A binder for this site on the thiosulfate sulfurtransferase of Campylobacter faced a mixed chemical problem. Exposed methionine, proline and leucine side chains offered nonpolar surface to bury, but they lay among asparagines and charged residues, which are costly to strip of water unless given new partners. All structures and binding effects described here were inferred by computation, not observed in experiments.

Target sequence: MNIPNNHIVDIRRPSEWMEFGVLEGSKLITFENLNGKINPMFLPLIEQNFKKDDEIVLMCHTALRSKAAMKFLQEKGYSNVKDIKGGAYYFEKMGAKFMPYSGE

Starting nanobody (VHH): DVQLVESGGGLVQPGGSLRLSCAASGFTFSTYLMGWFRQAPGKEREFIGAINPRSGSTFYAVSVKGRFTISRDNSKNTLYLQMNSLRPEDTAVYYCAAVPGFPNDVAVDEVYWGQGTLVTVSS

A model of the two together, with the target as the first chain:
């Protein structure tokens, strides 16, 4: 399966991007903070980048966060939201290169 | 001791302009995604637009695109909203927000909101 990187939304927190790196070309949009509060910019940023029927592939380290984000988007009318079992590990296993993230 | 303080609201005629300011303190302003939201009476809070800290790129809700401009001055820790071609439906309390997630997840695991400034557009 070949997933374009610009269909991938990395919903992790910035500290995770800095620690583990990011897929070049993916969208970096944190879904929730450490306390589980949803990022108020999450939906606006999704709306800026995707139409309701566009493929959106969520990438996270935990299935709990990706499932919550998927349900959130489905409730907002996004019809083609997927998460990848294994998250970032899946992409590493398939040979994808993670690039350093500096936050600059 | 995080503070976001909006100012510049007021009464303006349709077609007029206002410039809102949001003075920030208590966090590293230059690394936050900053945004504007508004809430009209009896309505849910509505996203207006935001400005990315790294690229400086902006994006806007469809309802205000082309009329509103967001900018920031990191040297003054201030976020701005220039509102042109104002309409009665722009009447709302306007809030600035600082969105957590960079660079210190632990230090910024809360969304910060200002107390709001009222904009009334009426003839």
């Amino acid at each position: 399966m070949n997933i374009p990187n610009n269909h991938i939304v990395d919903i992790r927190r910035p500290s995770e991007w800095m620690e583990f790196g990011v897929l070049e070309g993916s969208k970096l949009i944190t879904f929730e903070n450490l306390n589980g509060k949803i990022n108020p910019m999450f939906l606006p940023l999704i709306e800026q980048n995707f139409k309701k029927d566009d493929e959106i592939v969520l990438m996270c380290h935990t299935a709990l966060r990706s499932k919550a984000a998927m349900k959130f988007l489905q409730e907002k009318g996004y019809s083609n939201v997927k998460d990848i079992k294994g998250g970032a590990y899946y992409f590493e296993k398939m040979g994808a290169k993670f690039m350093p993230y500096s936050g600059e | 001791d995080v503070q976001l303080v909006e100012s510049g609201g007021g009464l303006v005629q349709p077609g007029g302009s206002l410039r809102l300011s949001c003075a920030a303190s208590g966090f590293t302003f230059s690394t936050y995604l900053m945004g504007w939201f508004r809430q009209a009476p009896g309505k849910e809070r509505e996203f207006i637009g935001a400005i990315n800290p790294r690229s400086g790129s902006t994006f806007y809700a469809v309802s205000v695109k082309g009329r509103f401009t967001i900018s920031r001055d990191n040297s003054k820790n201030t976020l701005y909203l220039q509102m042109n071609s104002l309409r009665p439906e722009d009447t709302a309390v306007y809030y600035c927000a600082a969105v957590p997630g960079f660079p210190n997840d632990v230090a910024v695991d809360e969304v910060y909101w200002g107390q709001g400034t009222l904009v009334t557009v009426s003839s």

Numbering is sequential along each chain and follows no antibody scheme. Each design was made from, and compared with, the template, meaning the best design up to that point.

## Design 1: F102S

In CDR3, F102 rested against target Y101 and G103. Replacing it with serine was predicted to be damaging. No reliable binding pose emerged, possibly because a small polar group could not replace the ring's broad surface.

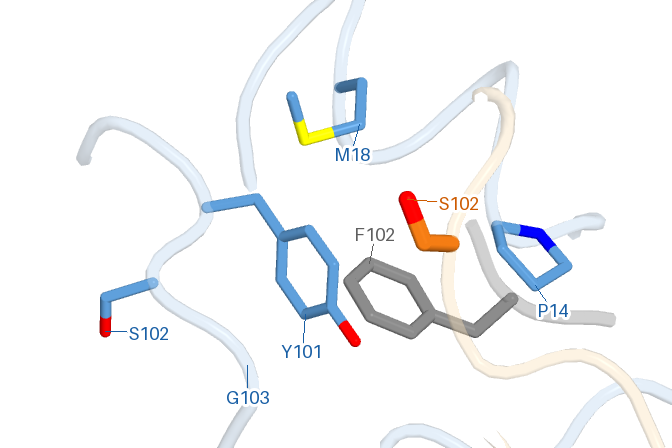
F102S, with the old side chain in gray, the new one in orange, and target P14, M18, Y101, S102 and G103 in blue. In every panel, a dashed line is a polar contact in that particular model; the text goes by what most predictions agree on, which may be fewer bonds.

## Design 2: D105I

D105, also in CDR3, had no consistent target partner. Isoleucine was predicted to be tolerated, with essentially no change, and was not adopted. It only grazed target L45, probably burying too little surface to matter.

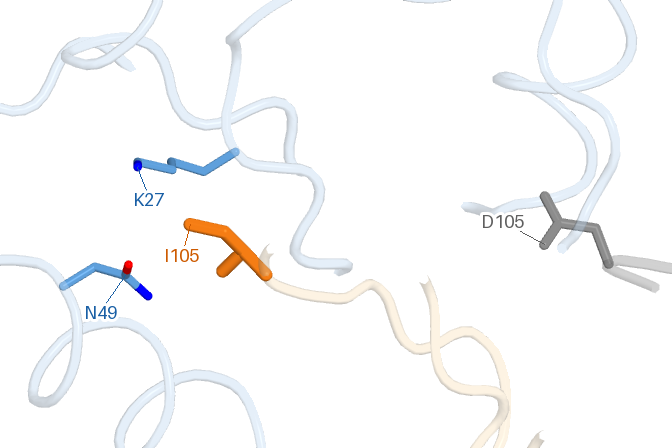
D105I with target K27 and N49, the old binder overlaid on the new pose.

## Design 3: G35K/P103Y

G35 in CDR1 made no lasting contact, while P103 in CDR3 brushed target M18. The pair was inferior by the score, and the complex could not be modelled with confidence. Crowding by lysine or loss of proline's rigidity could have been responsible.

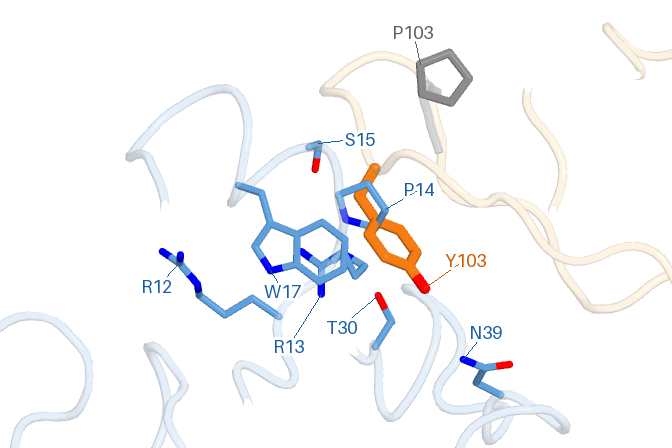
P103Y overlaid on the earlier pose, with target residues including R13, P14, S15 and W17.

## Design 4: F59Y/F102H

F59 in CDR2 lay against target P44, L45 and Q48, and binder F102 against target Y101 and G103. Making both rings more polar was predicted to be damaging. The pose was uncertain, and neither mutation could be blamed separately.

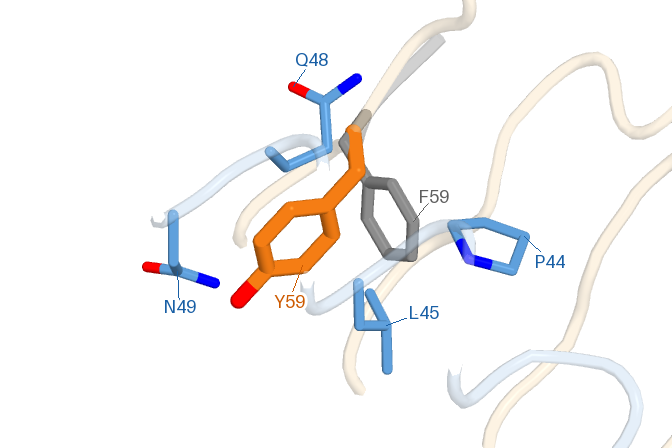
F59Y with target P44, L45, Q48 and N49.

## Design 5: L33V/G35L

Within CDR1, L33 contacted target M41, whereas G35 had no regular partner. By the score, this design was inferior, and it yielded no dependable pose. Valine may have fallen short of the methionine, or leucine may have lacked room.

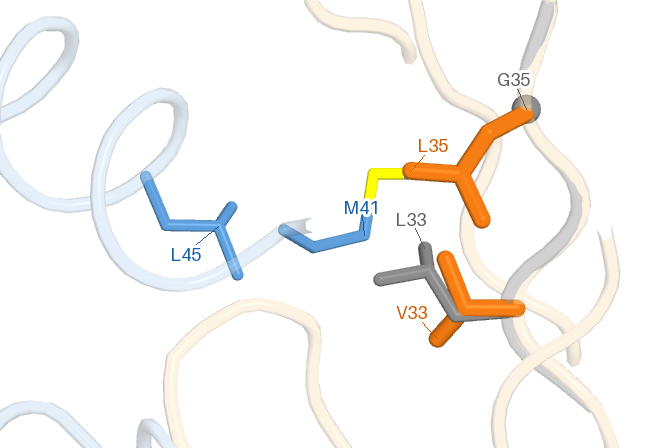
L33V/G35L superimposed on the earlier pose, with target M41 and L45.

## Design 6: G101V

G101 in CDR3 only skimmed target P14. Valine was predicted to be strongly advantageous, and this design became the template. The V101 backbone formed a hydrogen bond to target Y101, and binder P103 settled against target S15 and M18. Branched valine allows fewer backbone conformations than glycine, so it may have held the loop in a shape that suited the site.

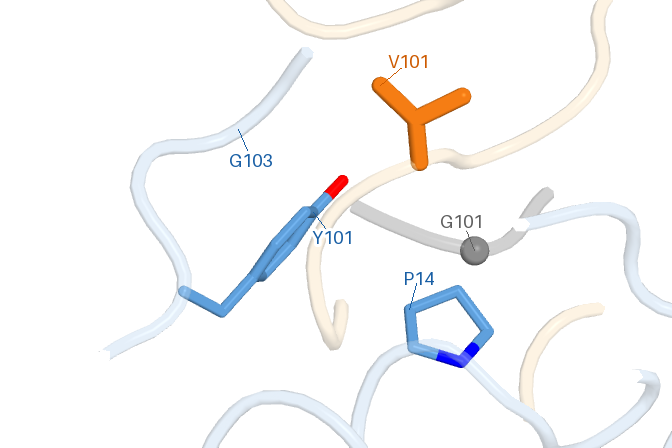
G101V with target P14, Y101 and G103, the old binder overlaid on the new pose.

## Design 7: F102M/D109Y

Binder F102 now covered target Y101, S102 and G103, while D109 in CDR3 formed a salt bridge with target R13. The double mutation was inferior by the score. M102 still reached target Y101 and G103, and Y109 met target P14, but the pose shifted: binder L33 and A50 left target M41, and binder F59 left target L45. Losing the charge pair, the ring at 102, or both may have unseated the nanobody.

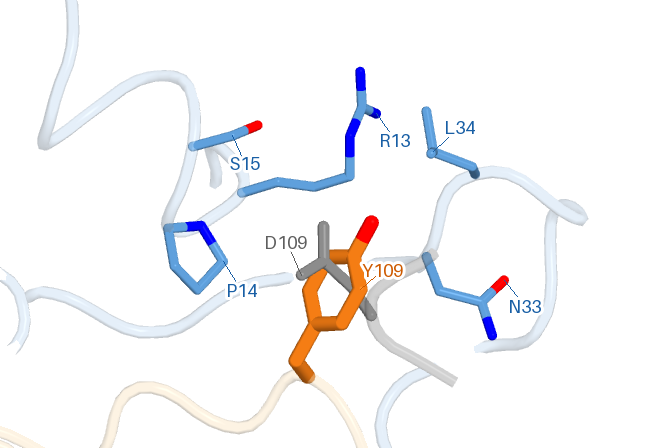
D109Y with target R13, P14, S15, N33 and L34.

## Design 8: F59Y/V108N

Binder F59 leaned on target L45 and Q48, and V108 in CDR3 lightly touched target N33, L34 and N35. Superior by the score, this pair joined G101V in the template. Y59 kept the same partners, and N108 had no persistent contact. Elsewhere, binder N52 and P53 reached target E104, and the backbone of binder Y60 hydrogen-bonded to target Q48. Both new side chains plausibly suited their amide-bearing neighbours, though this design could not divide the credit.

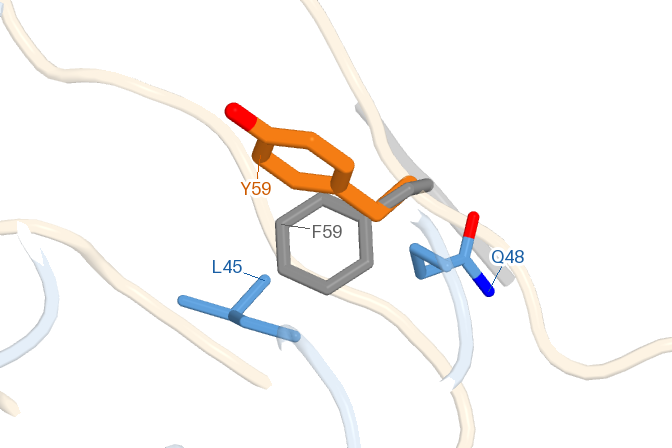
F59Y with target L45 and Q48.

## Design 9: Y59F/V101G

Binder Y59 contacted target L45 and Q48, and the V101 backbone bonded to target Y101. Reverting both was predicted to be severely damaging. Those contacts survived, although binder P53 lost target E104. So small a change hardly explained the drop, which may have involved greater loop flexibility.

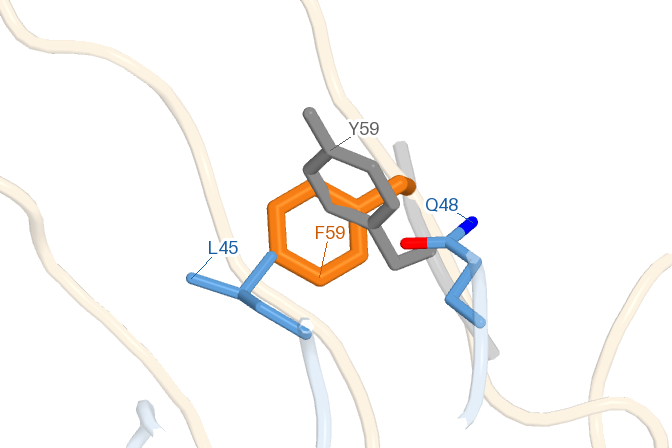
Y59F with target L45 and Q48.

## Design 10: V99T/E110Y

In CDR3, V99 sat against target M41 and E110 hydrogen-bonded to target N35. This design was far inferior by the score and could not be placed reliably. Threonine may have brought an unwelcome hydroxyl to a nonpolar contact, while tyrosine may have disrupted the hydrogen bond.

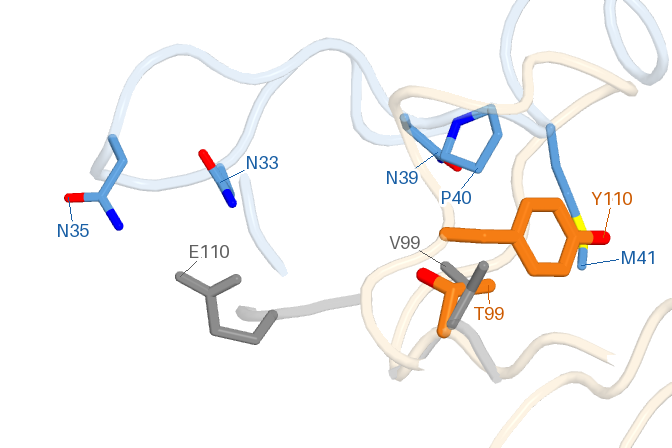
V99T/E110Y overlaid on the earlier pose, with target N33, N35, N39, P40 and M41.

## Design 11: G35Q/V101I

Binder G35 now just reached target M41, and V101 made its backbone bond to target Y101. Enlarging both was predicted to be highly damaging, and the pose was unresolved. Crowding at position 35 would fit the earlier results, but isoleucine could also have contributed.

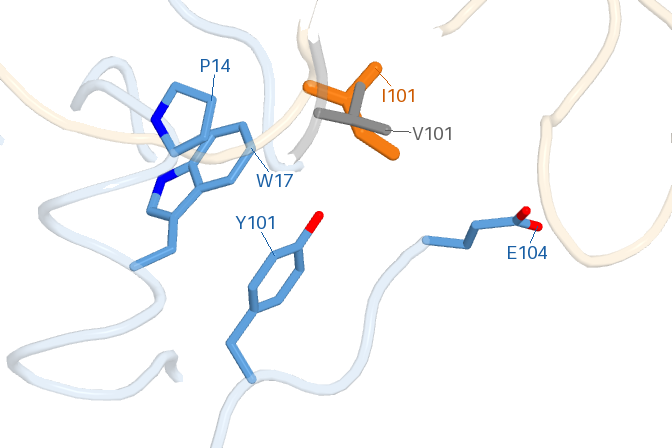
V101I superimposed on the earlier pose, with target P14, W17, Y101 and E104.

## Design 12: V101G

Here V101, with its backbone bond to target Y101, was reverted alone. The result was inferior by the score. Glycine kept that bond, but binder P53 and R54 lost, respectively, a contact and a backbone hydrogen bond with target E104. Valine's benefit therefore seemed to lie in shaping the loop. The steeper fall in design 9 suggested that Y59 also helped.

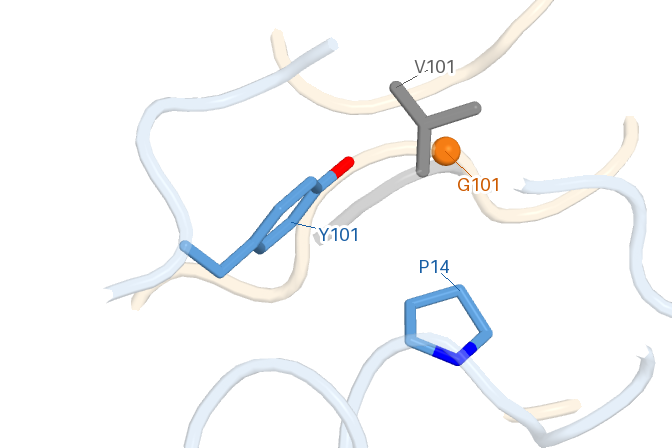
V101G with target P14 and Y101.

## Design 13: Y59F/D109Y

Binder Y59 lay on target L45 and Q48. Binder D109 touched target R13, N33 and L34, forming a salt bridge with the arginine and a hydrogen bond to the leucine's backbone. By the score, the pair was markedly inferior. F59 kept its partners and added target P44, while Y109 rested on target R13, P14 and S15 without either polar bond. Binder N52 lost target E104, and binder Y60 its bond to target Q48. The added packing apparently could not repay these losses.

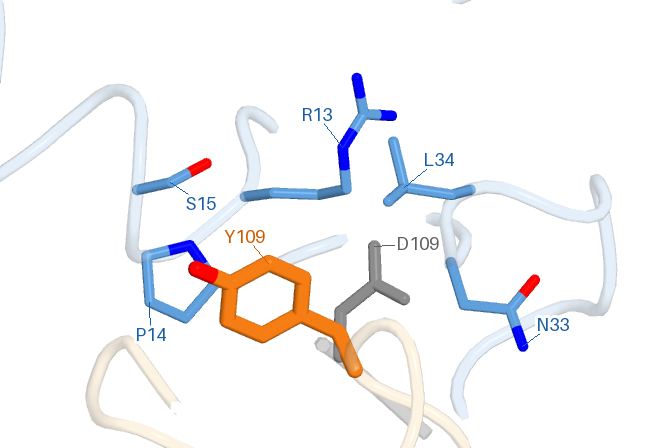
D109Y with target R13, P14, S15, N33 and L34.

## Design 14: M34E

M34 in CDR1 had only glancing contact with target M41. Glutamate was predicted to be very damaging. That contact stayed marginal, but binder N52 and P53 lost target E104, and binder R54 lost its hydrogen bond to the backbone of target S102. This position usually points into a nanobody's core, so a buried charge may have disturbed neighbouring CDR2.

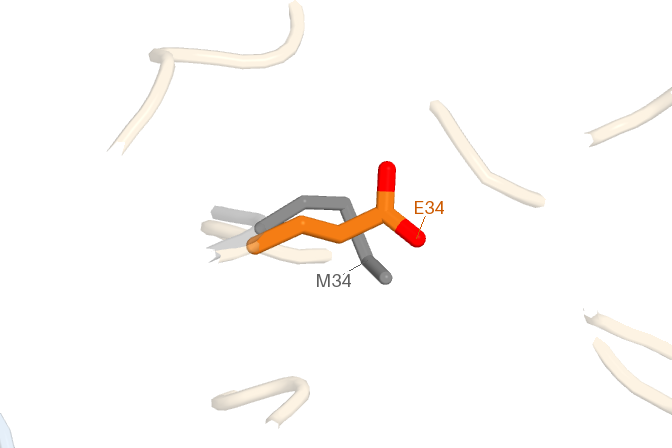
M34E, with no target residue close enough to be drawn.

## Design 15: G35N/A97V

Binder G35 and A97, at the base of CDR3, each grazed target M41. Their joint replacement was far inferior by the score and gave no trustworthy pose. Either larger side chain might have filled space that the methionine needed.

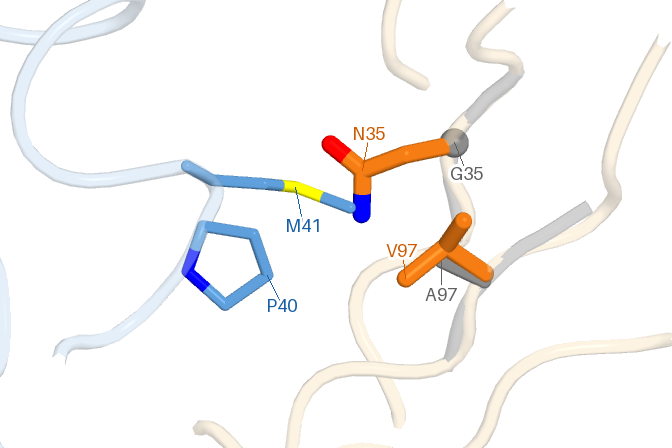
G35N/A97V overlaid on the earlier pose, with target P40 and M41.

## Design 16: V111F

V111 in CDR3 rested on target P40. Phenylalanine was predicted to be advantageous and entered the template. Its ring retained that contact and extended across target N33, K37, I38 and N39, although binder D109 no longer lay against target L34. Broader coverage of this target loop probably outweighed the loss.

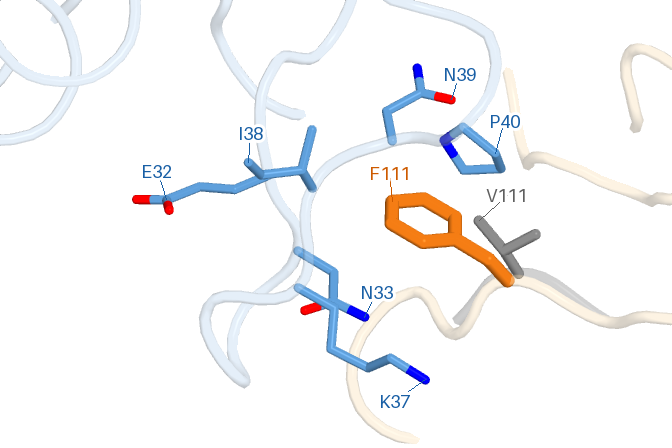
V111F with target E32, N33, K37, I38, N39 and P40.

## The resulting design

The best design overall was design 16, carrying F59Y/G101V/V108N/V111F. It was far superior to the start by the score, and its interface was modelled with confidence.

Final sequence: DVQLVESGGGLVQPGGSLRLSCAASGFTFSTYLMGWFRQAPGKEREFIGAINPRSGSTYYAVSVKGRFTISRDNSKNTLYLQMNSLRPEDTAVYYCAAVPVFPNDVANDEFYWGQGTLVTVSS

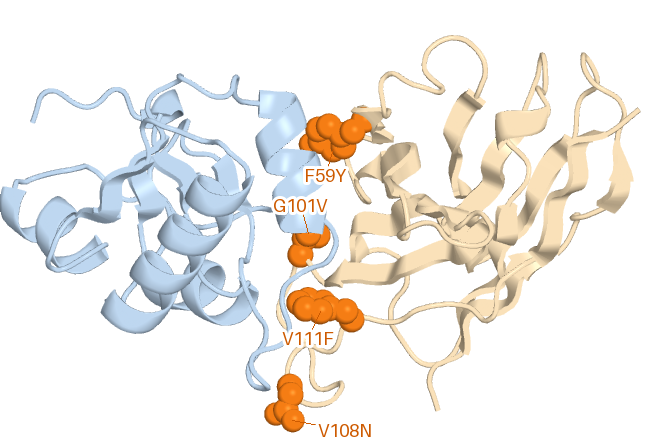
The whole final complex, with the target in pale blue, the binder in pale orange, and the side chains that differ from the start as orange spheres.

The predictions favored a nonpolar cradle for target P40, M41 and P44, built from binder L33 and V99 and framework F37, F47 and W113, and extended by an aromatic ring at 111. In CDR3, they favored valine over glycine at 101, with F102 lying along target residues 101 to 103 and P103 against target P14, S15 and M18.

Around that centre, the preferred models used polar groups: binder Y59 and the Y60 backbone at target Q48, CDR2 residues 52 to 55 at target E104, and binder N108 and E110 at target N35. They also retained aspartate at 109, which paired with target R13 in earlier templates.

The predictions argued against glutamate at binder position 34 and serine at 102. Every design that enlarged binder G35, or traded the acid at 109 or 110 for tyrosine, also fared worse, though always alongside another mutation. Overall, they favored broad coverage of target P40, room for target M41, and intact polar contacts around both.